Client: The target is a putative periplasmic or secreted lipoprotein from Solitalea.

Target sequence: MRSKISNWLPSVLILLLTTAILTSCGPKDSEISSEVNKTITAYGPNVSATVEKGVVTLIGEVNDESSKTALEASVKGIKGVKSVVNNTTVKPAPAPEPTVTINPDDVLKTTIENSFTQKGITGVSFAIADGVVTLTGKVKKDDLMKVMQAVNEAKPRKVVNQLTIVK

Starting minibinder: SNFTAETARRMRWVMRQQDIVERYVDDEELKERIDNAGDAFLLAGFDDEAKREALRNFERLLALA

The predicted pose of the binder on its target:
């Protein structure tokens, strides 16, 4: 006669483990977590929270420093929250150059504008098309060298000079 | 680019000659022709062919002074 008793121990053990798991969850933390999760959605899709014994840990990214501060304050105001650990990071300000399609003529324009401002050049206008800079306006002879240097430093494909020298 | 250190040196030389001509040449018509030829060179700054032609013309007129 083979004993049937040895085959039952695994099943009883599994049932006890599943019951213990269900009874270990504290209702305070689940209620806090529900309210926290509702609250954090206003601060973006990349914010997450964990709750343990009334301590809320925030992780992820927020849009700016004021949002980081406001998020923490909002979570601190939730019933049952004892403290907040704010481990969120401020999303880096997009570098002032998200990968834009750079028109080379716009770079040339900005470079020449900045150089004219830096050198105190006035009375000179320019137009740019396909790397060709056309200069117009009236310039003192003493300032002509500055204008030519400023435009040359911007490395245009070609310069069309329609300036008039004033004395 | 066509604007070089050599071009800048030549521009300064032309400007000096224009100043000398204004001070010391008595022929008003010739002074005006020399001044205009020099200005043509100064404005040609980025065009190598125009610079060479303007400089030759400026030098020819200087030789008459």
């Amino acid at each position: 006669m083979r004993s049937k008793i040895s085959n039952w121990l695994p099943s009883v053990l599994i049932l006890l483990l599943t019951t213990a798991i269900l009874t270990s969850c504290g209702p305070k933390d689940s209620e806090i977590s529900s309210e926290v999760n509702k609250t954090i959605t206003a601060y973006g899709p990349n914010v997450s929270a964990t709750v343990e014994k009334g301590v809320v840990t925030l992780i992820g990214e927020v849009n700016d420093e004021s949002s980081k501060t406001a998020l923490e304050a909002s979570v601190k105001g939730i019933k049952g929250v004892k403290s907040v650990v704010n481990n969120t990071t401020v999303k880096p300000a997009p570098a002032p150059e998200p990968t834009v399609t750079i028109n080379p003529d716009d770079v040339l324009k900005t470079t020449i504008e900045n150089s004219f401002t830096q050198k105190g050049i006035t009375g000179v206008s320019f137009a740019i098309a396909d790397g060709v800079v056309t200069l117009t306006g009236k310039v003192k002879k003493d300032d002509l060298m500055k204008v030519m240097q400023a435009v040359n430093e911007a490395k245009p494909r070609k310069v069309v000079n329609q300036l008039t020298i004033v004395k | 680019s066509n604007f070089t250190a050599e071009t800048a040196r030549r521009m300064r030389w032309v400007m000096r000659q224009q100043d000398i001509v204004e001070r010391y040449v008595d022929d008003e018509e010739l002074k005006e022709r020399i001044d205009n030829a020099g200005d043509a060179f100064l404005l040609a700054g980025f065009d190598d062919e125009a610079k060479r032609e303007a400089l030759r013309n400026f030098e020819r007129l200087l030789a008459l002074a």

Consultant: Every structure and binding outcome here comes from prediction rather than measurement.

Client: The first candidate is F3Q+A8V+L43F. The binder's loop residue Phe3 touches target Met148, Gln149 and Asn152, and its Ala8, in helix 1, meets target Met145. Its Leu43, in helix 2, rests on target Leu163 and Ile165, with a backbone hydrogen bond to Asn161. What happens to affinity?

Consultant: Predicted affinity decreases sharply, and no reliable bound arrangement emerges. Losing the ring at position 3 or crowding position 43 could be responsible, but the mutations cannot be judged separately.

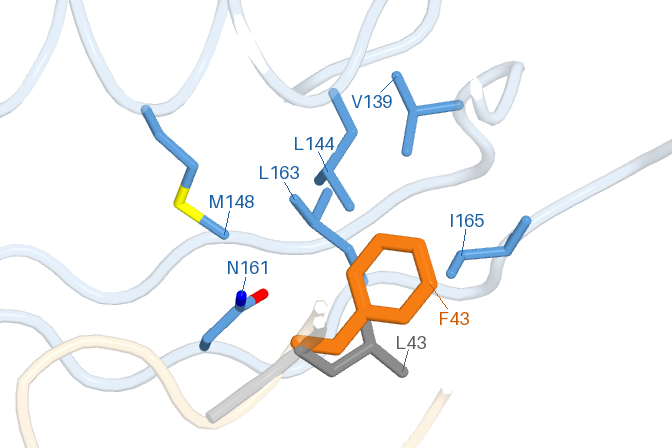
L43F laid onto the earlier pose near target Leu144, Leu163 and Ile165, with the old side chain gray, the new one orange and target residues blue. Here and below, any dashes link polar atoms that lie close in one sampled model; a bond that most other predictions lack is treated as absent in the text.

Client: Back on the starting design, is A8E+D39N a gain or a loss? Binder Ala8 touches target Met145, while binder Asp39, in helix 2, forms salt bridges with target Lys141 and Lys167 and leans on Ile165.

Consultant: Seemingly a gain in predicted binding, so this becomes the best design so far. Glu8 keeps the contact with target Met145, and Asn39 hydrogen-bonds to target Lys141 while staying against Ile165. A neutral amide apparently suffices at position 39, though either mutation could supply the benefit.

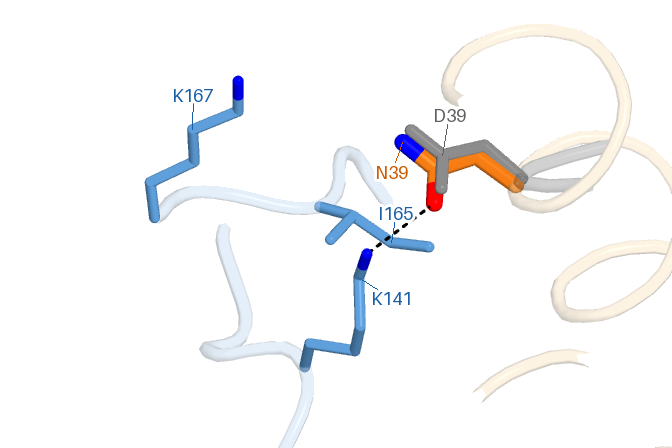
D39N beside target Lys141, Ile165 and Lys167.

Client: Binder Leu43 now lies against target Leu144, Leu163 and Ile165, with its backbone bonded to Asn161. Tighter or looser binding after L43M?

Consultant: Much looser, as modelled. Met43 keeps those contacts, but its binder neighbor Leu42 loses touch with target Ile165. The longer, more flexible methionine may fit this hydrophobic patch less snugly than branched leucine and disturb the packing next door.

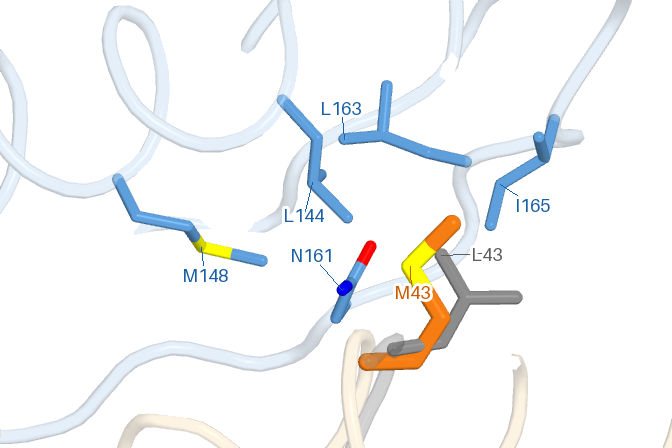
L43M among target Leu144, Asn161, Leu163 and Ile165.

Client: Phe46, in a binder loop, covers target Met148, Asn152 and Val159. Does F46L strengthen or weaken the complex?

Consultant: It greatly weakens the predicted complex, leaving no dependable placement for the binder. Leucine is also hydrophobic, so this single mutation suggests that the site needs the size and flat shape of the phenyl ring too.

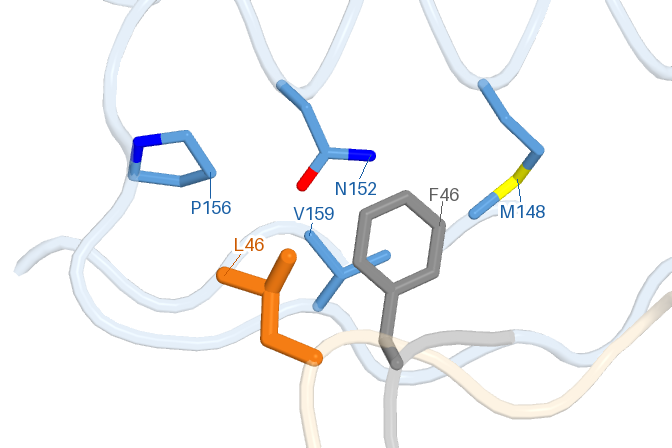
F46L with target Met148, Asn152 and Val159.

Client: Next is F3L+L43V+F46Y. Binder Phe3 contacts target Met148, Gln149 and Asn152; binder Leu43 contacts target Leu144, Leu163 and Ile165; and binder Phe46 contacts target Met148, Asn152 and Val159. Stronger or weaker?

Consultant: Far weaker in the prediction, with no convincing docked structure. Leucine removes a ring, valine shortens the reach, and tyrosine brings a hydroxyl to a largely nonpolar patch. Any of these might contribute.

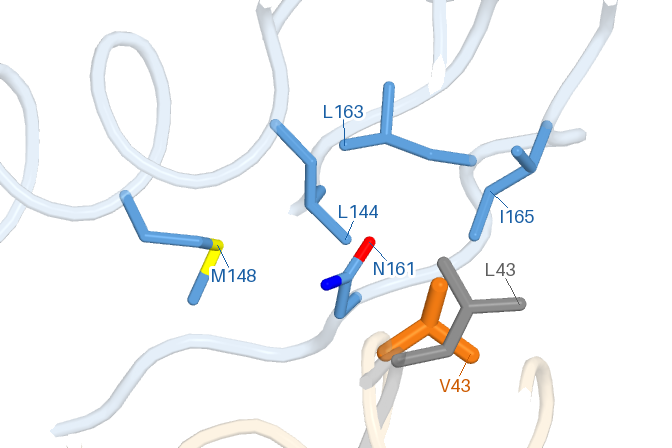
L43V facing target Leu144, Leu163 and Ile165.

Client: Would E8I+M15W+F46I count as affinity-maturing? In binder helix 1, Glu8 touches target Met145 and Met15 touches target Lys141. Binder Phe46 sits on target Met148, Asn152 and Val159.

Consultant: No, it severely erodes computed affinity, and the new contacts are too uncertain to describe. As with F46L, an aliphatic side chain replaces the ring, which is a plausible cause, although the bulky tryptophan or Ile8 may also hurt.

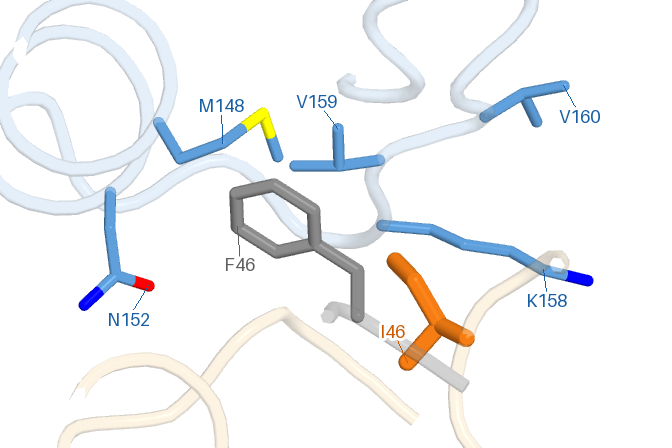
F46I near target Met148, Asn152 and Val159.

Client: Evaluate D35L+N39Q+F46A. In binder helix 2, Asp35 forms a salt bridge with target Lys141, and Asn39 hydrogen-bonds to that lysine and touches target Ile165. Binder Phe46 spans target Met148, Asn152 and Val159.

Consultant: Expected affinity decreases steeply, and the binder finds no clear seat. Alanine leaves most of the ring's space empty, and leucine cannot pair with a positive charge, so both packing and polar attraction may suffer.

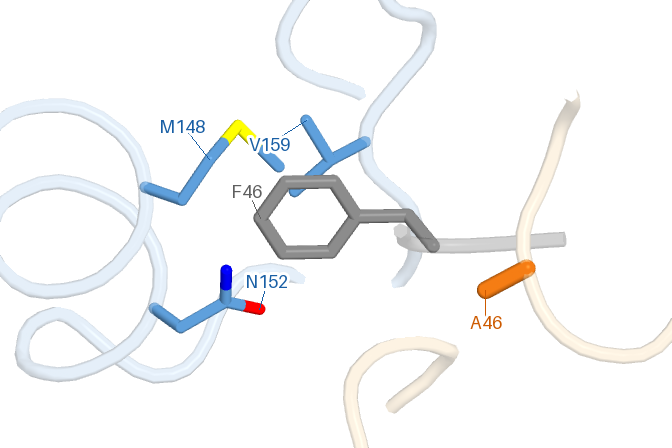
F46A opposite target Met148, Asn152 and Val159.

Client: Leu42, in binder helix 2, rests against target Lys141 and Ile165. In your view, is L42M a gain or a loss?

Consultant: A loss, going by the prediction. Met42 stays on target Lys141 but gives up Ile165, and a new contact between binder Phe3 and target Met145 does not compensate. Leucine's forked end seems better at reaching both partners.

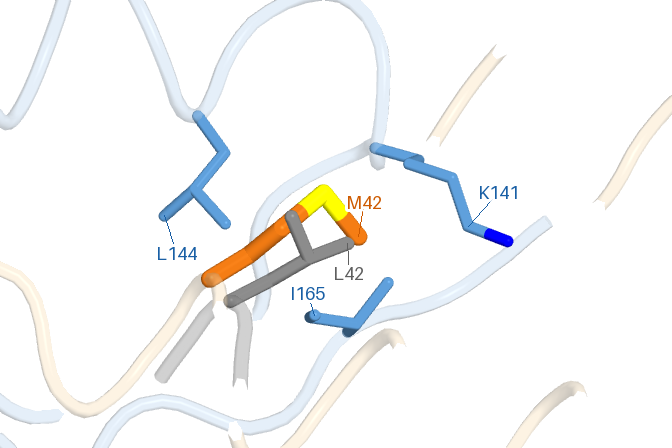
L42M alongside target Lys141, Leu144 and Ile165.

Client: Binder Phe3 lies across target Met148, Gln149 and Asn152, with a backbone hydrogen bond to the last, and binder Glu8 touches target Met145. Tighter or looser after F3Y+E8Y?

Consultant: Modelled binding is much looser. Tyr8 settles on target Met145 and Gln149, while Tyr3 has no stable hold on the target. Binder Met15 and Leu42 pick up target Leu144, and Leu42 leaves target Lys141. The two rings may compete for room near target Gln149, but the pair cannot tell us how either behaves alone.

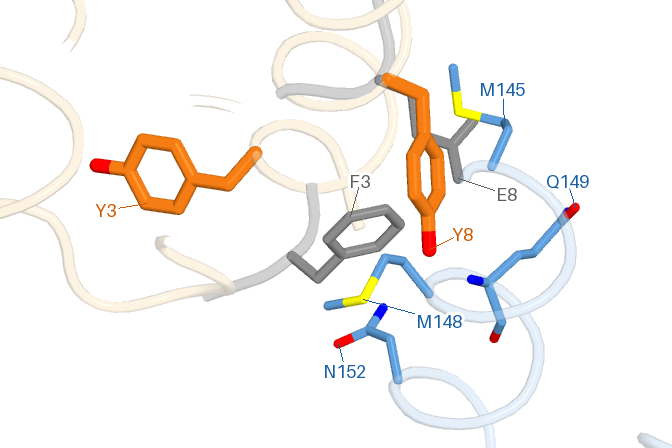
F3Y+E8Y near target Met145, Met148, Gln149 and Asn152, with the old binder laid onto the new pose.

Client: Does E8G+Q18E+F46D strengthen or weaken the complex? Binder Glu8 meets target Met145, Gln18 in binder helix 1 hydrogen-bonds to target Lys141, and binder Phe46 covers target Met148, Asn152 and Val159.

Consultant: It is predicted to weaken it drastically, with no trustworthy binding geometry. Burying aspartate against nonpolar side chains is generally costly, and glycine tends to destabilize helices. Either could matter here.

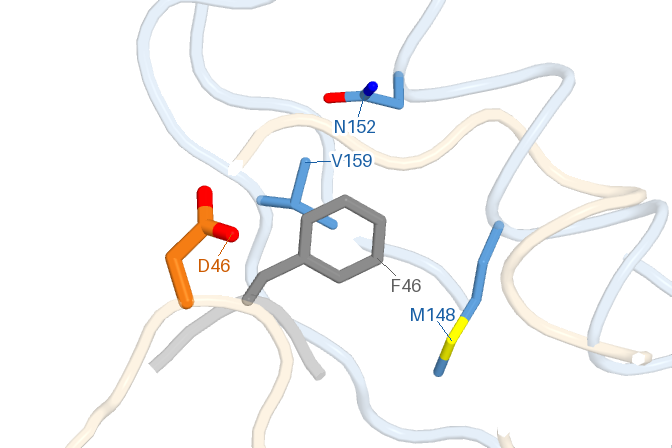
F46D laid onto the earlier pose, with target Met148, Asn152 and Val159.

Client: Pick the word for S1A+F3Y+E8K: stronger or weaker? The binder's loop residue Ser1 hydrogen-bonds to target Asn152, its Phe3 touches target Met148, Gln149 and Asn152, and its Glu8 touches target Met145.

Consultant: Weaker, by a wide computed margin, and no well-defined complex forms. Alanine lacks serine's hydrogen-bonding hydroxyl, and lysine reverses the charge at position 8. Without reliable contacts, the cause stays unresolved.

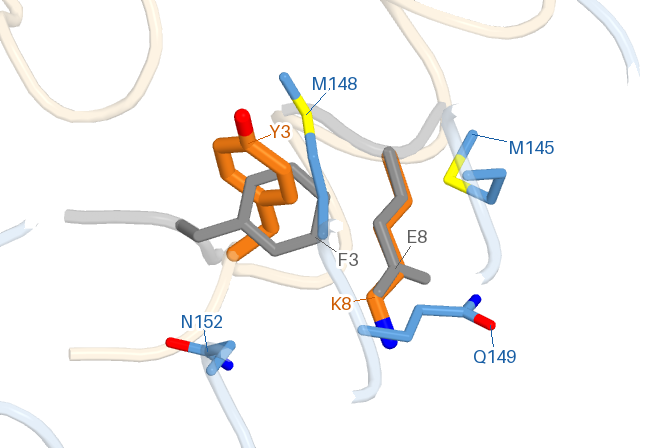
F3Y+E8K laid onto the earlier pose, beside target Met145, Met148, Gln149 and Asn152.

Client: Is S1T+Q18E+N39W affinity-maturing? Binder Ser1 hydrogen-bonds to target Asn152. Binder Gln18 and Asn39 both hydrogen-bond to target Lys141, and Asn39 also touches target Ile165.

Consultant: No, predicted affinity erodes badly, and the binder's position becomes uncertain. Tryptophan may be too large for a spot that accepts aspartate and asparagine, though the other mutations could share the blame.

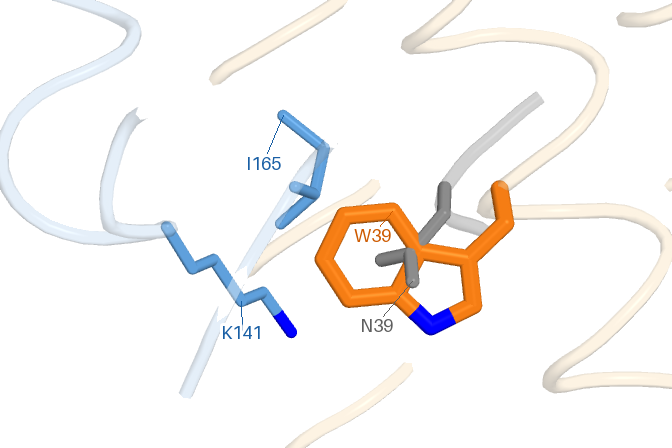
N39W next to target Lys141 and Ile165.

Client: Evaluate F3Y by itself. Binder Phe3 still lies on target Met148, Gln149 and Asn152, with its backbone bonded to Asn152.

Consultant: Predicted affinity increases, and F3Y joins A8E+D39N in the best design so far. Tyr3 preserves those interactions, and binder Glu8 now also reaches target Gln149. Tyrosine plausibly keeps the ring packing while suiting a partly polar surface. The earlier losses involving F3Y therefore seem to depend on the accompanying mutations, which in both cases include replacing Glu8.

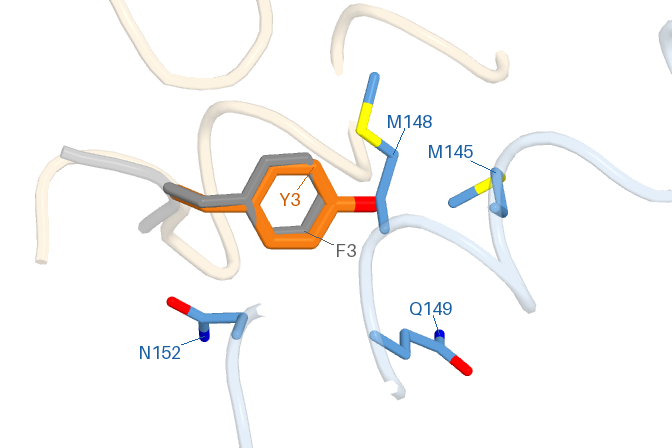
F3Y against target Met145, Met148, Gln149 and Asn152.

Client: Is M11I+R12H+F46W a gain or a loss? In binder helix 1, Met11 touches target Leu144 and Arg12 touches target Met145. Binder Phe46 now contacts target Met148, Val151, Asn152 and Val159.

Consultant: Seemingly a large loss, as the prediction offers no credible bound structure. Tryptophan may overfill the site that phenylalanine occupies, but the two helix mutations could also disrupt packing.

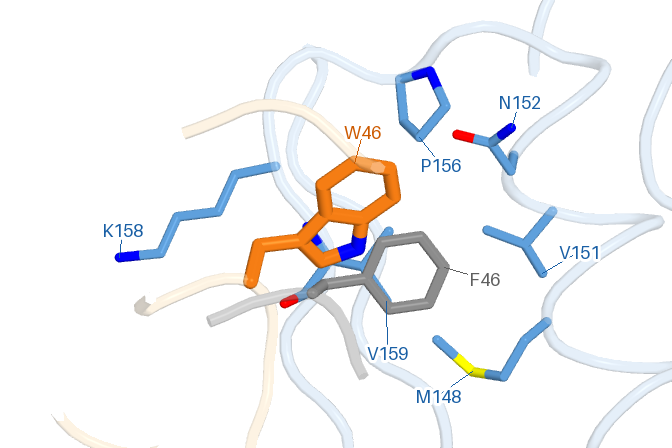
F46W amid target Met148, Val151, Asn152 and Val159.

Client: Tighter or looser after T4N+Y24K+E32K? On the binder, Thr4 is in a loop, Tyr24 in helix 1 and Glu32 in helix 2. None makes lasting contact with the target.

Consultant: Tighter, by prediction, so all three carry forward into the best design so far. The new residues have no consistent target contact either, so the contacts do not explain the gain. An indirect effect on the binder's fold or charge is possible.

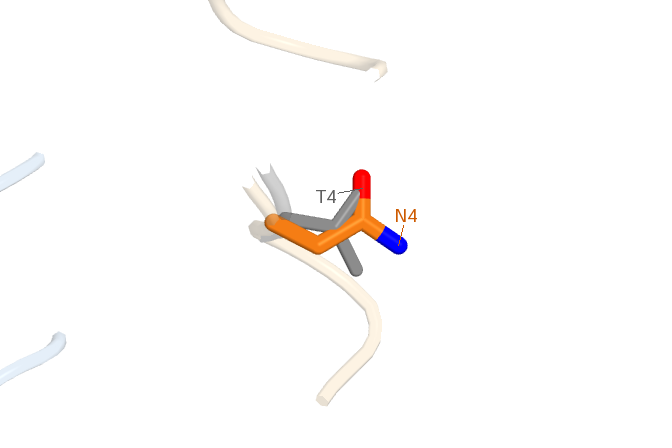
T4N, with no target residue close enough to be drawn.

Client: Binder Arg12 leans on target Met145. Does R12S strengthen or weaken the complex?

Consultant: Neither: computed binding is about equal, and Arg12 stays. The short Ser12 only grazes target Met145, suggesting that this contact contributes little.

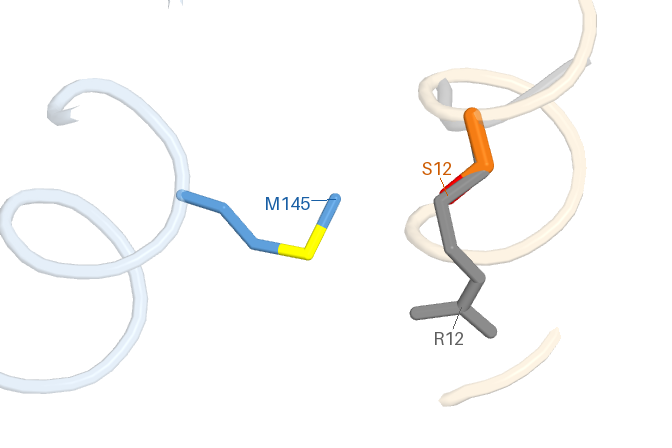
R12S near target Met145.

Client: Which design is best overall?

Consultant: The one carrying F3Y+T4N+A8E+Y24K+E32K+D39N. It is predicted to bind far better than the starting design, with a confidently modelled interface.

Final sequence: SNYNAETERRMRWVMRQQDIVERKVDDEELKKRIDNAGNAFLLAGFDDEAKREALRNFERLLALA

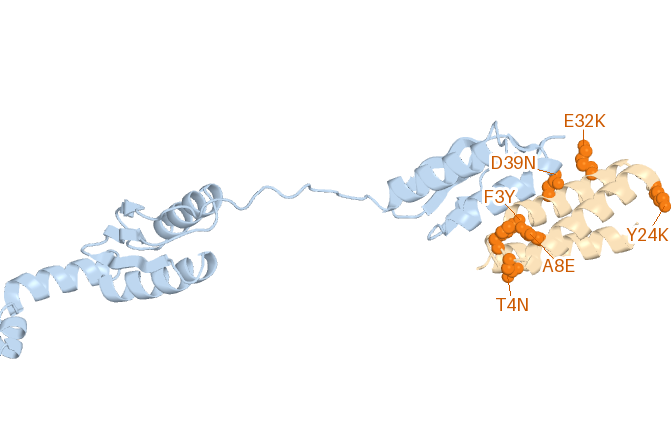
The whole final complex, with the target pale blue, the binder pale orange and side chains that differ from the start as orange spheres.

Client: What does this target want from a binder?

Consultant: The predictions favor closely fitted hydrophobic side chains. Binder Phe46 covers target Met148, Val151, Asn152 and Val159, while binder Leu42 and Leu43 pack around target Ile165. Even a conservative single mutation at each of these positions lowers predicted binding. Binder position 3 favors an aromatic ring over target Met148, Gln149 and Asn152, preferably tyrosine when Glu8 is present.

Around that core, the favored design places polar groups. Binder Ser1 hydrogen-bonds to target Asn152, binder Glu8 to target Gln149, and binder Gln18 and Asp35 engage target Lys141. Compact binder Asn39 rests on target Ile165. Their individual importance is less certain, because they change only in combinations, whereas binder position 12 tolerates serine on its own.

The predictions argue against methionine at binder positions 42 and 43 and against replacing Phe46. More tentatively, they discourage bulky rings at positions 8 and 39 and removing the ring at position 3.